# Changing a minibinder against a DUF2946 domain-containing protein

The starting design is a helical minibinder of 65 residues that rests its second and third helices against a DUF2946 domain-containing protein from unclassified Betaproteobacteria.

Target sequence, possibly one domain of the full protein: MDEAVRRALARWPGVPAVYGWLALDRRGEWRLRNPASGAFERIGNAALRAVIARNYAADARGAWYFQNGPQRVYARLESTPLVYRRDGDAFRDHCGRLAGSIRGAWVDAPGALYLAGVHGVGVLDDRDLQAVSALLEDRHGAGLDAGFDWAALAPGEVWLRVAAARRIALGPVARDALEAQFGFVSEPTA

Starting binder: MTKAERFRELLDEAYKNGEIDEPEYLWRVDLLEEDDEVAQFSFRALGARLENGKEKFKKVMEEDE

Every structure and binding effect described here is computed, and none is measured.

On binder helix 2, W27 lies among the target's W12, V15, P70 and Q71. Around it, E24 touches target V15, R28 hydrogen-bonds to target Q71, and D30 meets target W12.

On helix 3, F41 sits in a mostly hydrophobic pocket formed by the target's W21, L32, L48, F66, N68 and V73. Binder E37 and V38 touch target N45 and V51 respectively, S42 hydrogen-bonds to target N68, and R44, A45 and A48 line up against target W21.

Each mutant is made from, and compared with, the incumbent: the best design so far.

## E24L

Relative to the incumbent, E24L makes the predicted interaction much weaker. Binder E24 touches target V15, so leucine looks like a natural partner, yet the mutant cannot be placed reliably on the target. This loop may prefer a polar neighbour that can stay partly in water.

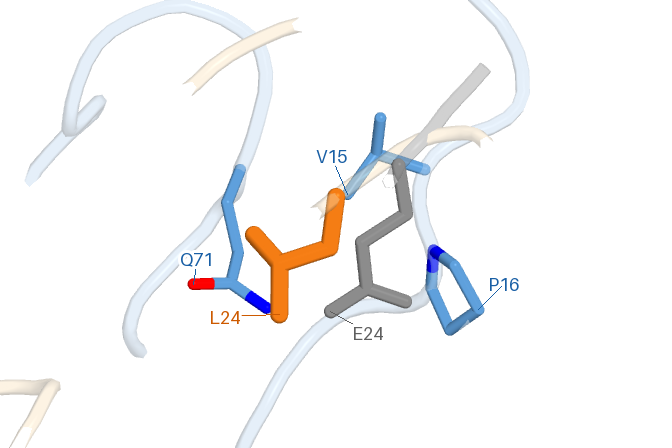
E24L near target V15, P16 and Q71, with the old side chain gray, the new one orange and target residues blue. Throughout, dashed lines are the polar contacts of just the one model drawn; the text goes by what most predictions agree on, which may be fewer bonds.

## W27D

W27D makes the binder bind much worse in the prediction. The tryptophan spans target W12, V15, P70 and Q71; with aspartate, the binder's position becomes uncertain. A small, charged side chain probably cannot replace that broad ring surface.

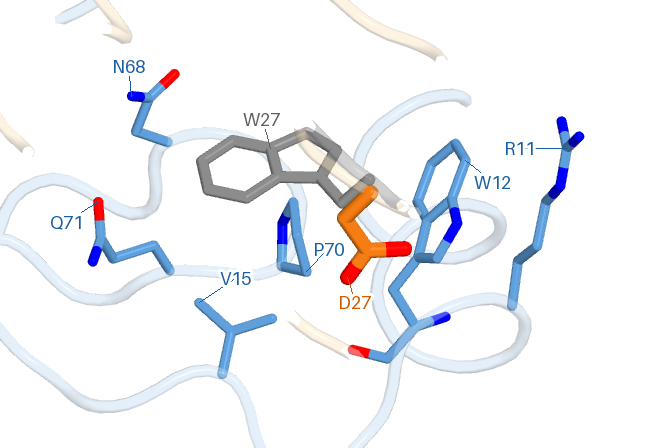
W27D laid onto the earlier pose, with target W12, V15, P70 and Q71.

## P23D and K58I

The short version for P23D with K58I: better binding is predicted. Binder P23 only grazes target W12 and P13, whereas D23 rests against W12 and G14 and hydrogen-bonds to the G14 backbone, which a proline side chain cannot do. On helix 4, K58 only brushes target A36, while I58 makes a nonpolar contact with target P35.

Either change could explain the gain. Both are carried forward in the new incumbent.

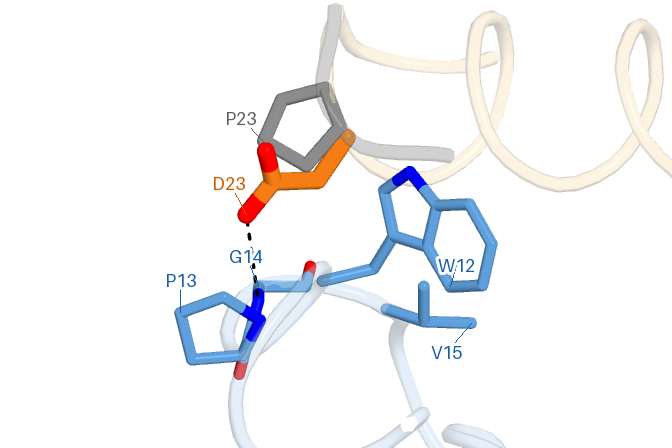
P23D beside target W12, P13, G14 and V15.

## S42Y

Compared with the incumbent, S42Y greatly weakens the modelled interaction. Serine hydrogen-bonds to target N68, and the mutant has no dependable placement. Tyrosine also has a hydroxyl, but carries it on a long, rigid ring that probably does not fit here.

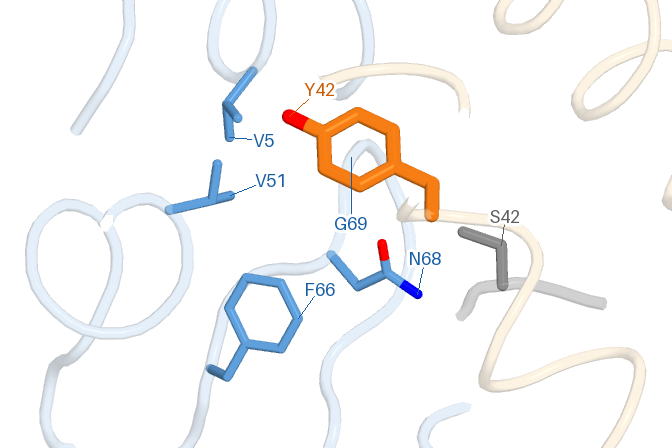
S42Y near target V51, F66, N68 and G69.

## S42N and R44I

Together, S42N and R44I are expected to make the design bind far worse. They replace the serine bonded to target N68 and the arginine lying against target W21, and no convincing complex emerges. Asparagine may be too large, or isoleucine a poor substitute for the flexible arginine; this mutant cannot separate the two.

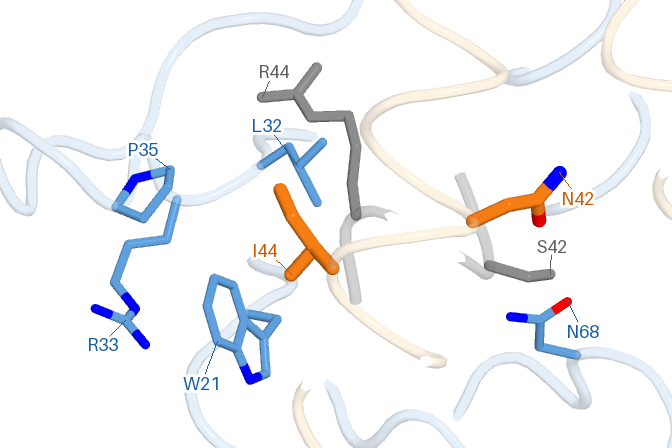
S42N and R44I with target W21, L32, P35 and N68.

## D21E and A48L

For D21E with A48L, the forecast is worse binding. Binder D21 skims target G14, while E21 makes no lasting contact. L48 keeps the alanine's contact with target W21 and reaches target L32 too.

The binder also shifts. Its D30 gains a salt bridge to target R11 and a hydrogen bond to W12, but its D23 loses hold of target W12 and G14. The larger leucine may force this trade, although neither change is tested alone.

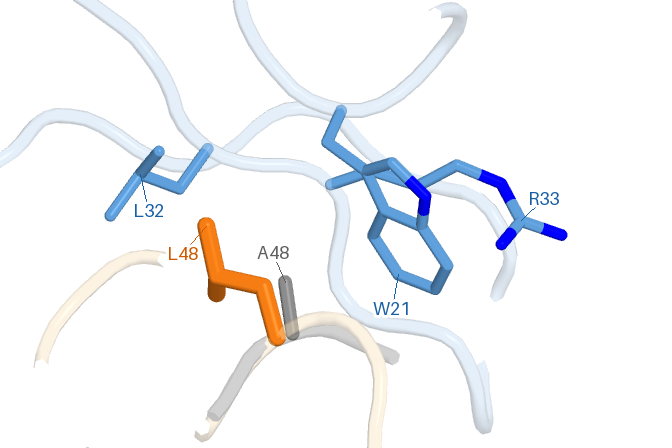
A48L near target W21, L32 and R33, with the old binder laid onto the new pose.

## V38F

Against the incumbent, V38F gives a much weaker predicted interaction. Binder V38 meets target V51, whereas the mutant has no well-defined position. Both side chains are hydrophobic, so size or shape is the likelier problem.

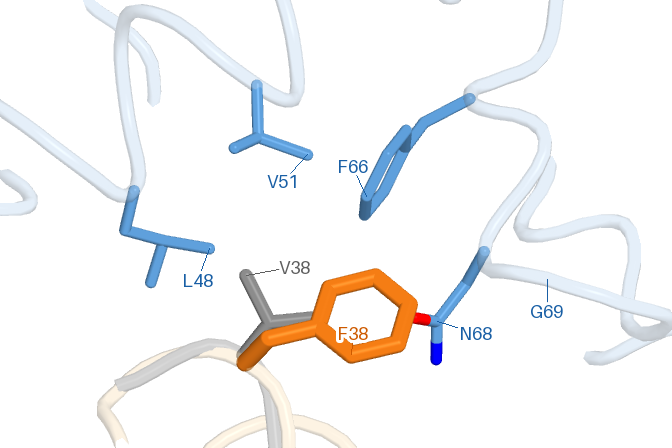
V38F among target L48, V51, F66 and N68.

## R44I

On its own, R44I makes the binder bind worse in the model. Arginine lies against target W21; isoleucine instead meets target L32, L48 and F66 as the binder shifts. Binder D30 and E34 gain salt bridges to target R11 and R7 respectively, and E37 reaches target V51, but D23 again loses target W12 and G14.

The new contacts apparently do not repay those lost. The drop is smaller than with S42N included, suggesting that the asparagine does harm in that pair.

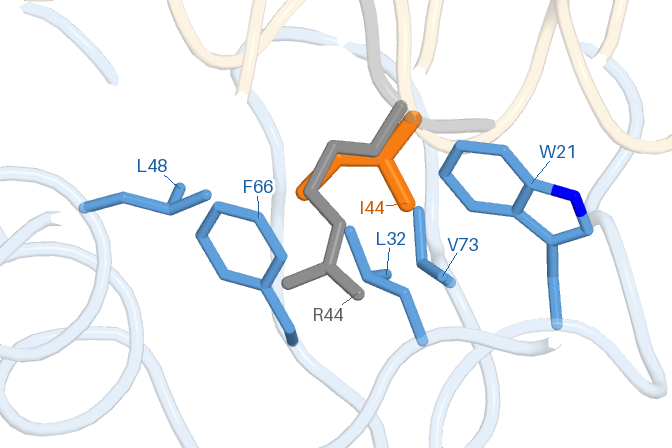
R44I with target W21, L32, L48 and F66, the old binder laid onto the new pose.

## E65D

In short, E65D leaves predicted binding about the same. Neither side chain holds a contact with the target from the binder's last position, and the charge is preserved. The incumbent stays.

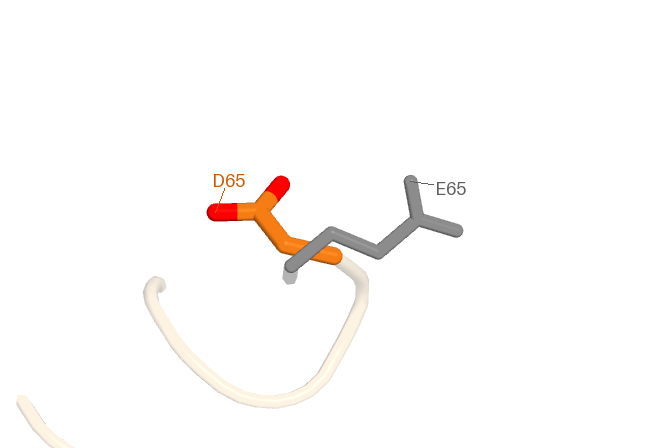
E65D, with no target residue close enough to draw.

## E24F and E37K

Relative to the incumbent, E24F with E37K makes the computed interaction far weaker. Binder E24 touches target V15 and P16, and E37 touches target N45; the mutant cannot be positioned with any certainty. The result echoes E24L, another hydrophobic replacement, but the charge reversal at position 37 could also be responsible.

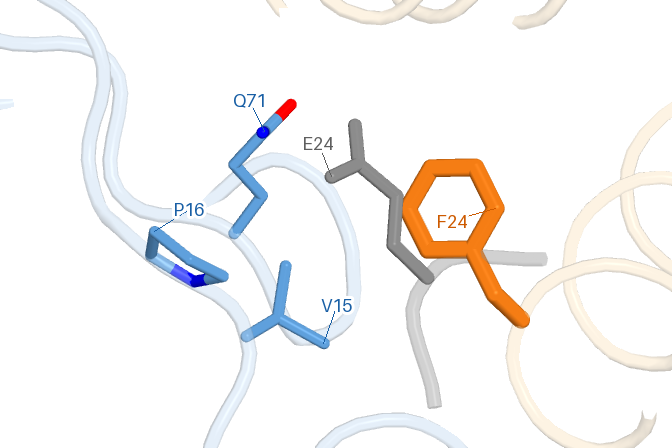
E24F beside target V15, P16 and Q71.

## F41R

F41R is predicted to make the design bind much worse. Phenylalanine occupies the pocket of target W21, L32, L48, F66, N68 and V73, and without it the binding arrangement is unresolved. Burying arginine's charge among these largely nonpolar residues would probably be costly.

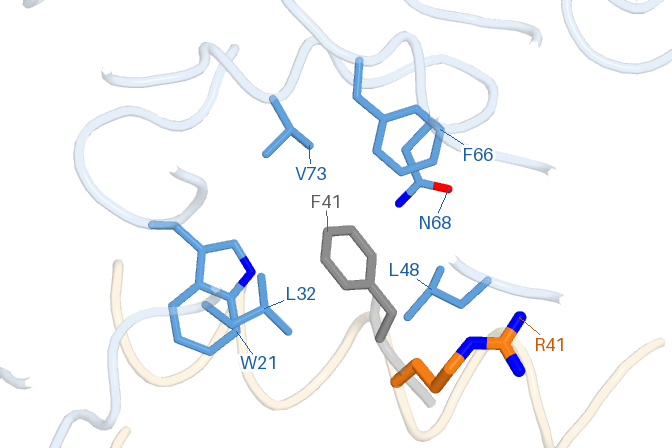
F41R laid onto the earlier pose, among target W21, L32, L48, F66, N68 and V73.

## L31V

The short version for L31V: likely no change in predicted binding. Neither residue keeps in touch with the target. A contact appears between binder K54 and target P35, but brings no clear benefit, and the change is not kept.

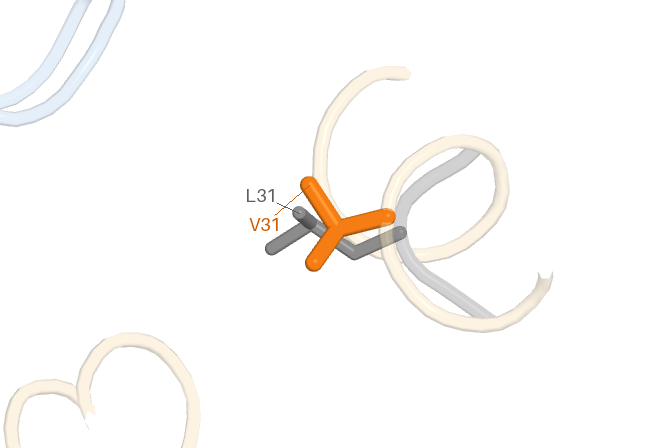
L31V, with no target residue near enough to show.

## R44P

Next to the incumbent, R44P makes the expected interaction weaker. The arginine that rests against target W21 is gone, and the mutant's placement is doubtful. As with isoleucine, losing that long side chain may matter. Proline also lacks a backbone NH and could distort helix 3.

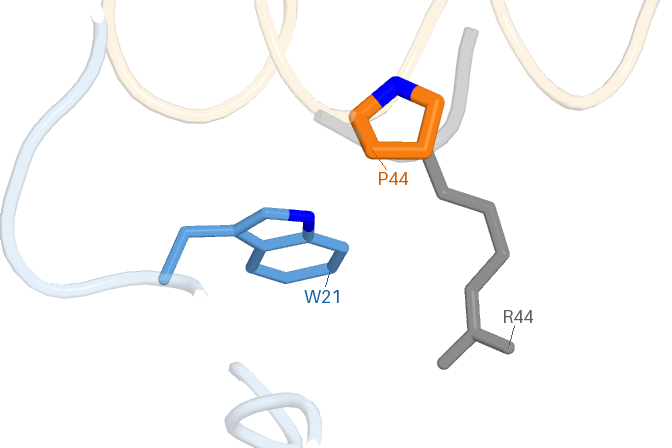
R44P laid onto the earlier pose, beside target W21.

## F41L

F41L makes the binder bind far worse, according to the prediction. Leucine keeps the hydrophobic character of the phenylalanine in the pocket around target L32 and F66, yet no trustworthy complex results. Taken with F41R, this suggests that the pocket needs the size and flat shape of an aromatic ring.

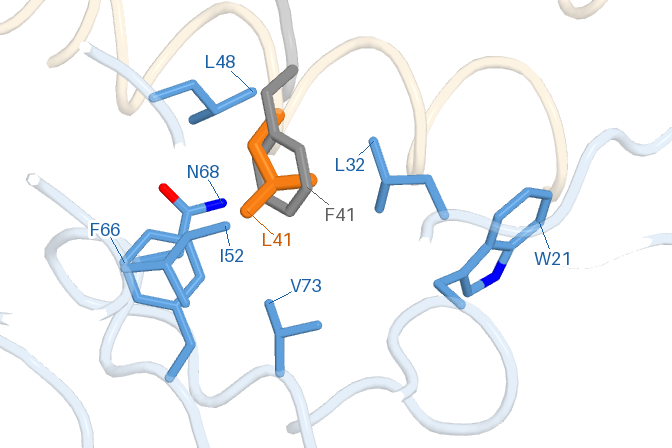
F41L among target W21, L32, L48, F66, N68 and V73.

## W27I

For W27I, the prediction is much worse binding. Tryptophan bridges target W12 and V15 on one loop to P70 and Q71 further along the chain, while the isoleucine mutant has no settled position. Since aspartate fares similarly, the large ring itself seems to matter, beyond simply being nonpolar.

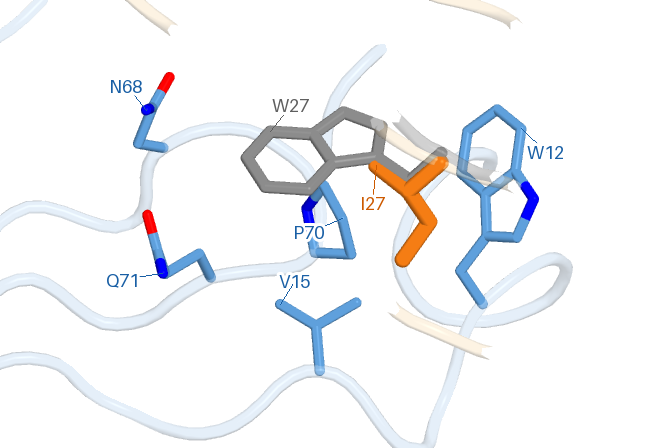
W27I laid onto the earlier pose, with target W12, V15, P70 and Q71.

## R28Y

Relative to the incumbent, R28Y makes the predicted interaction much stronger. Binder R28 hydrogen-bonds to target Q71 in the starting design, but only grazes it in the incumbent. Y28 forms a hydrogen bond to Q71, perhaps because a stiffer side chain holds its polar group in place more easily.

Binder E24 loses its contact with target V15, so that contact is probably not the whole reason E24L fares poorly. R28Y is carried forward in the new incumbent.

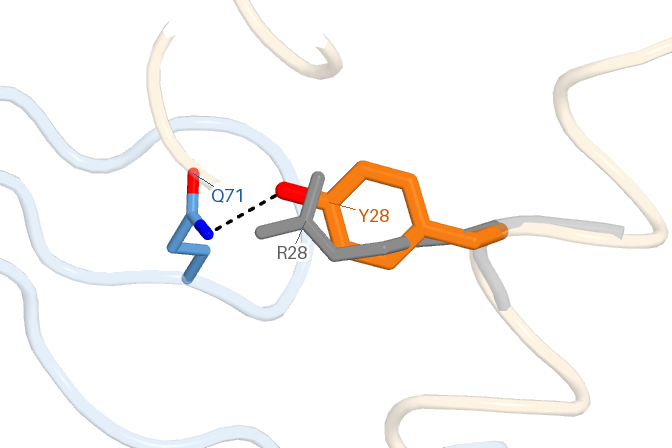
R28Y beside target Q71.

## D36E

D36E is computed to make the design bind far worse. Neither residue makes a persistent contact with the target, so the contacts do not explain the result. One possibility is that aspartate, which often caps the start of a helix, steadies helix 3 from the preceding loop. The incumbent stays.

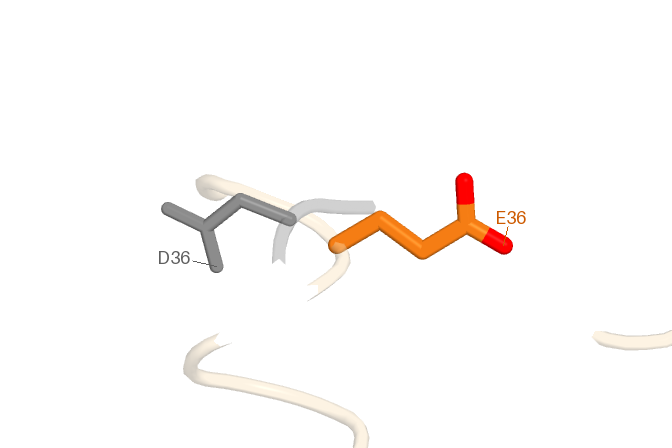
D36E, with no target residue within drawing range.

## The final design

The best design overall carries P23D, R28Y and K58I. It is predicted to bind much better than the start, and its modelled interface is confident. It keeps the original contacts of W27, F41 and S42, while E24 now touches target P16, and R49 lies against target P16 and V18.

Final binder: MTKAERFRELLDEAYKNGEIDEDEYLWYVDLLEEDDEVAQFSFRALGARLENGKEKFIKVMEEDE

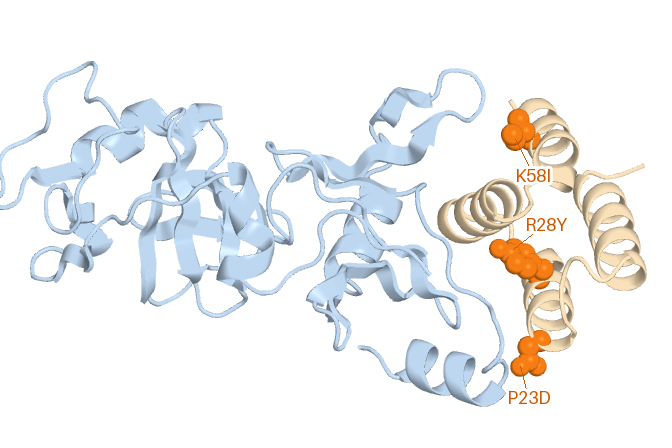
The whole final complex, with the target pale blue, the binder pale orange and side chains that differ from the start as orange spheres.

## What this target wants from a binder

The predictions favor aromatic anchors: tryptophan at binder position 27, against target W12, V15, P70 and Q71, and phenylalanine at 41, in the pocket around target L32 and F66. Neither charged nor smaller aliphatic replacements serve at either site.

Nearby, they favor compact side chains: valine at 38 against target V51 and serine at 42 bonded to target N68. Along target W21, arginine at 44 is preferred to isoleucine or proline, and alanine at 48 is the safer choice, though its replacement is tested only in a pair.

Around the anchors, the clearest predicted gain comes from tyrosine at 28, hydrogen-bonded to target Q71. Aspartate at 23, bonded to the target's G14 backbone, and isoleucine at 58, against target P35, are favored together.

The predictions argue against hydrophobic replacements for binder E24, bulky rings at 38 or 42, and changes that shift the binder and pull D23 off its target loop. Away from the interface, conservative changes at 31 and 65 make little difference, but aspartate at 36 is worth keeping even though it holds no contact with the target.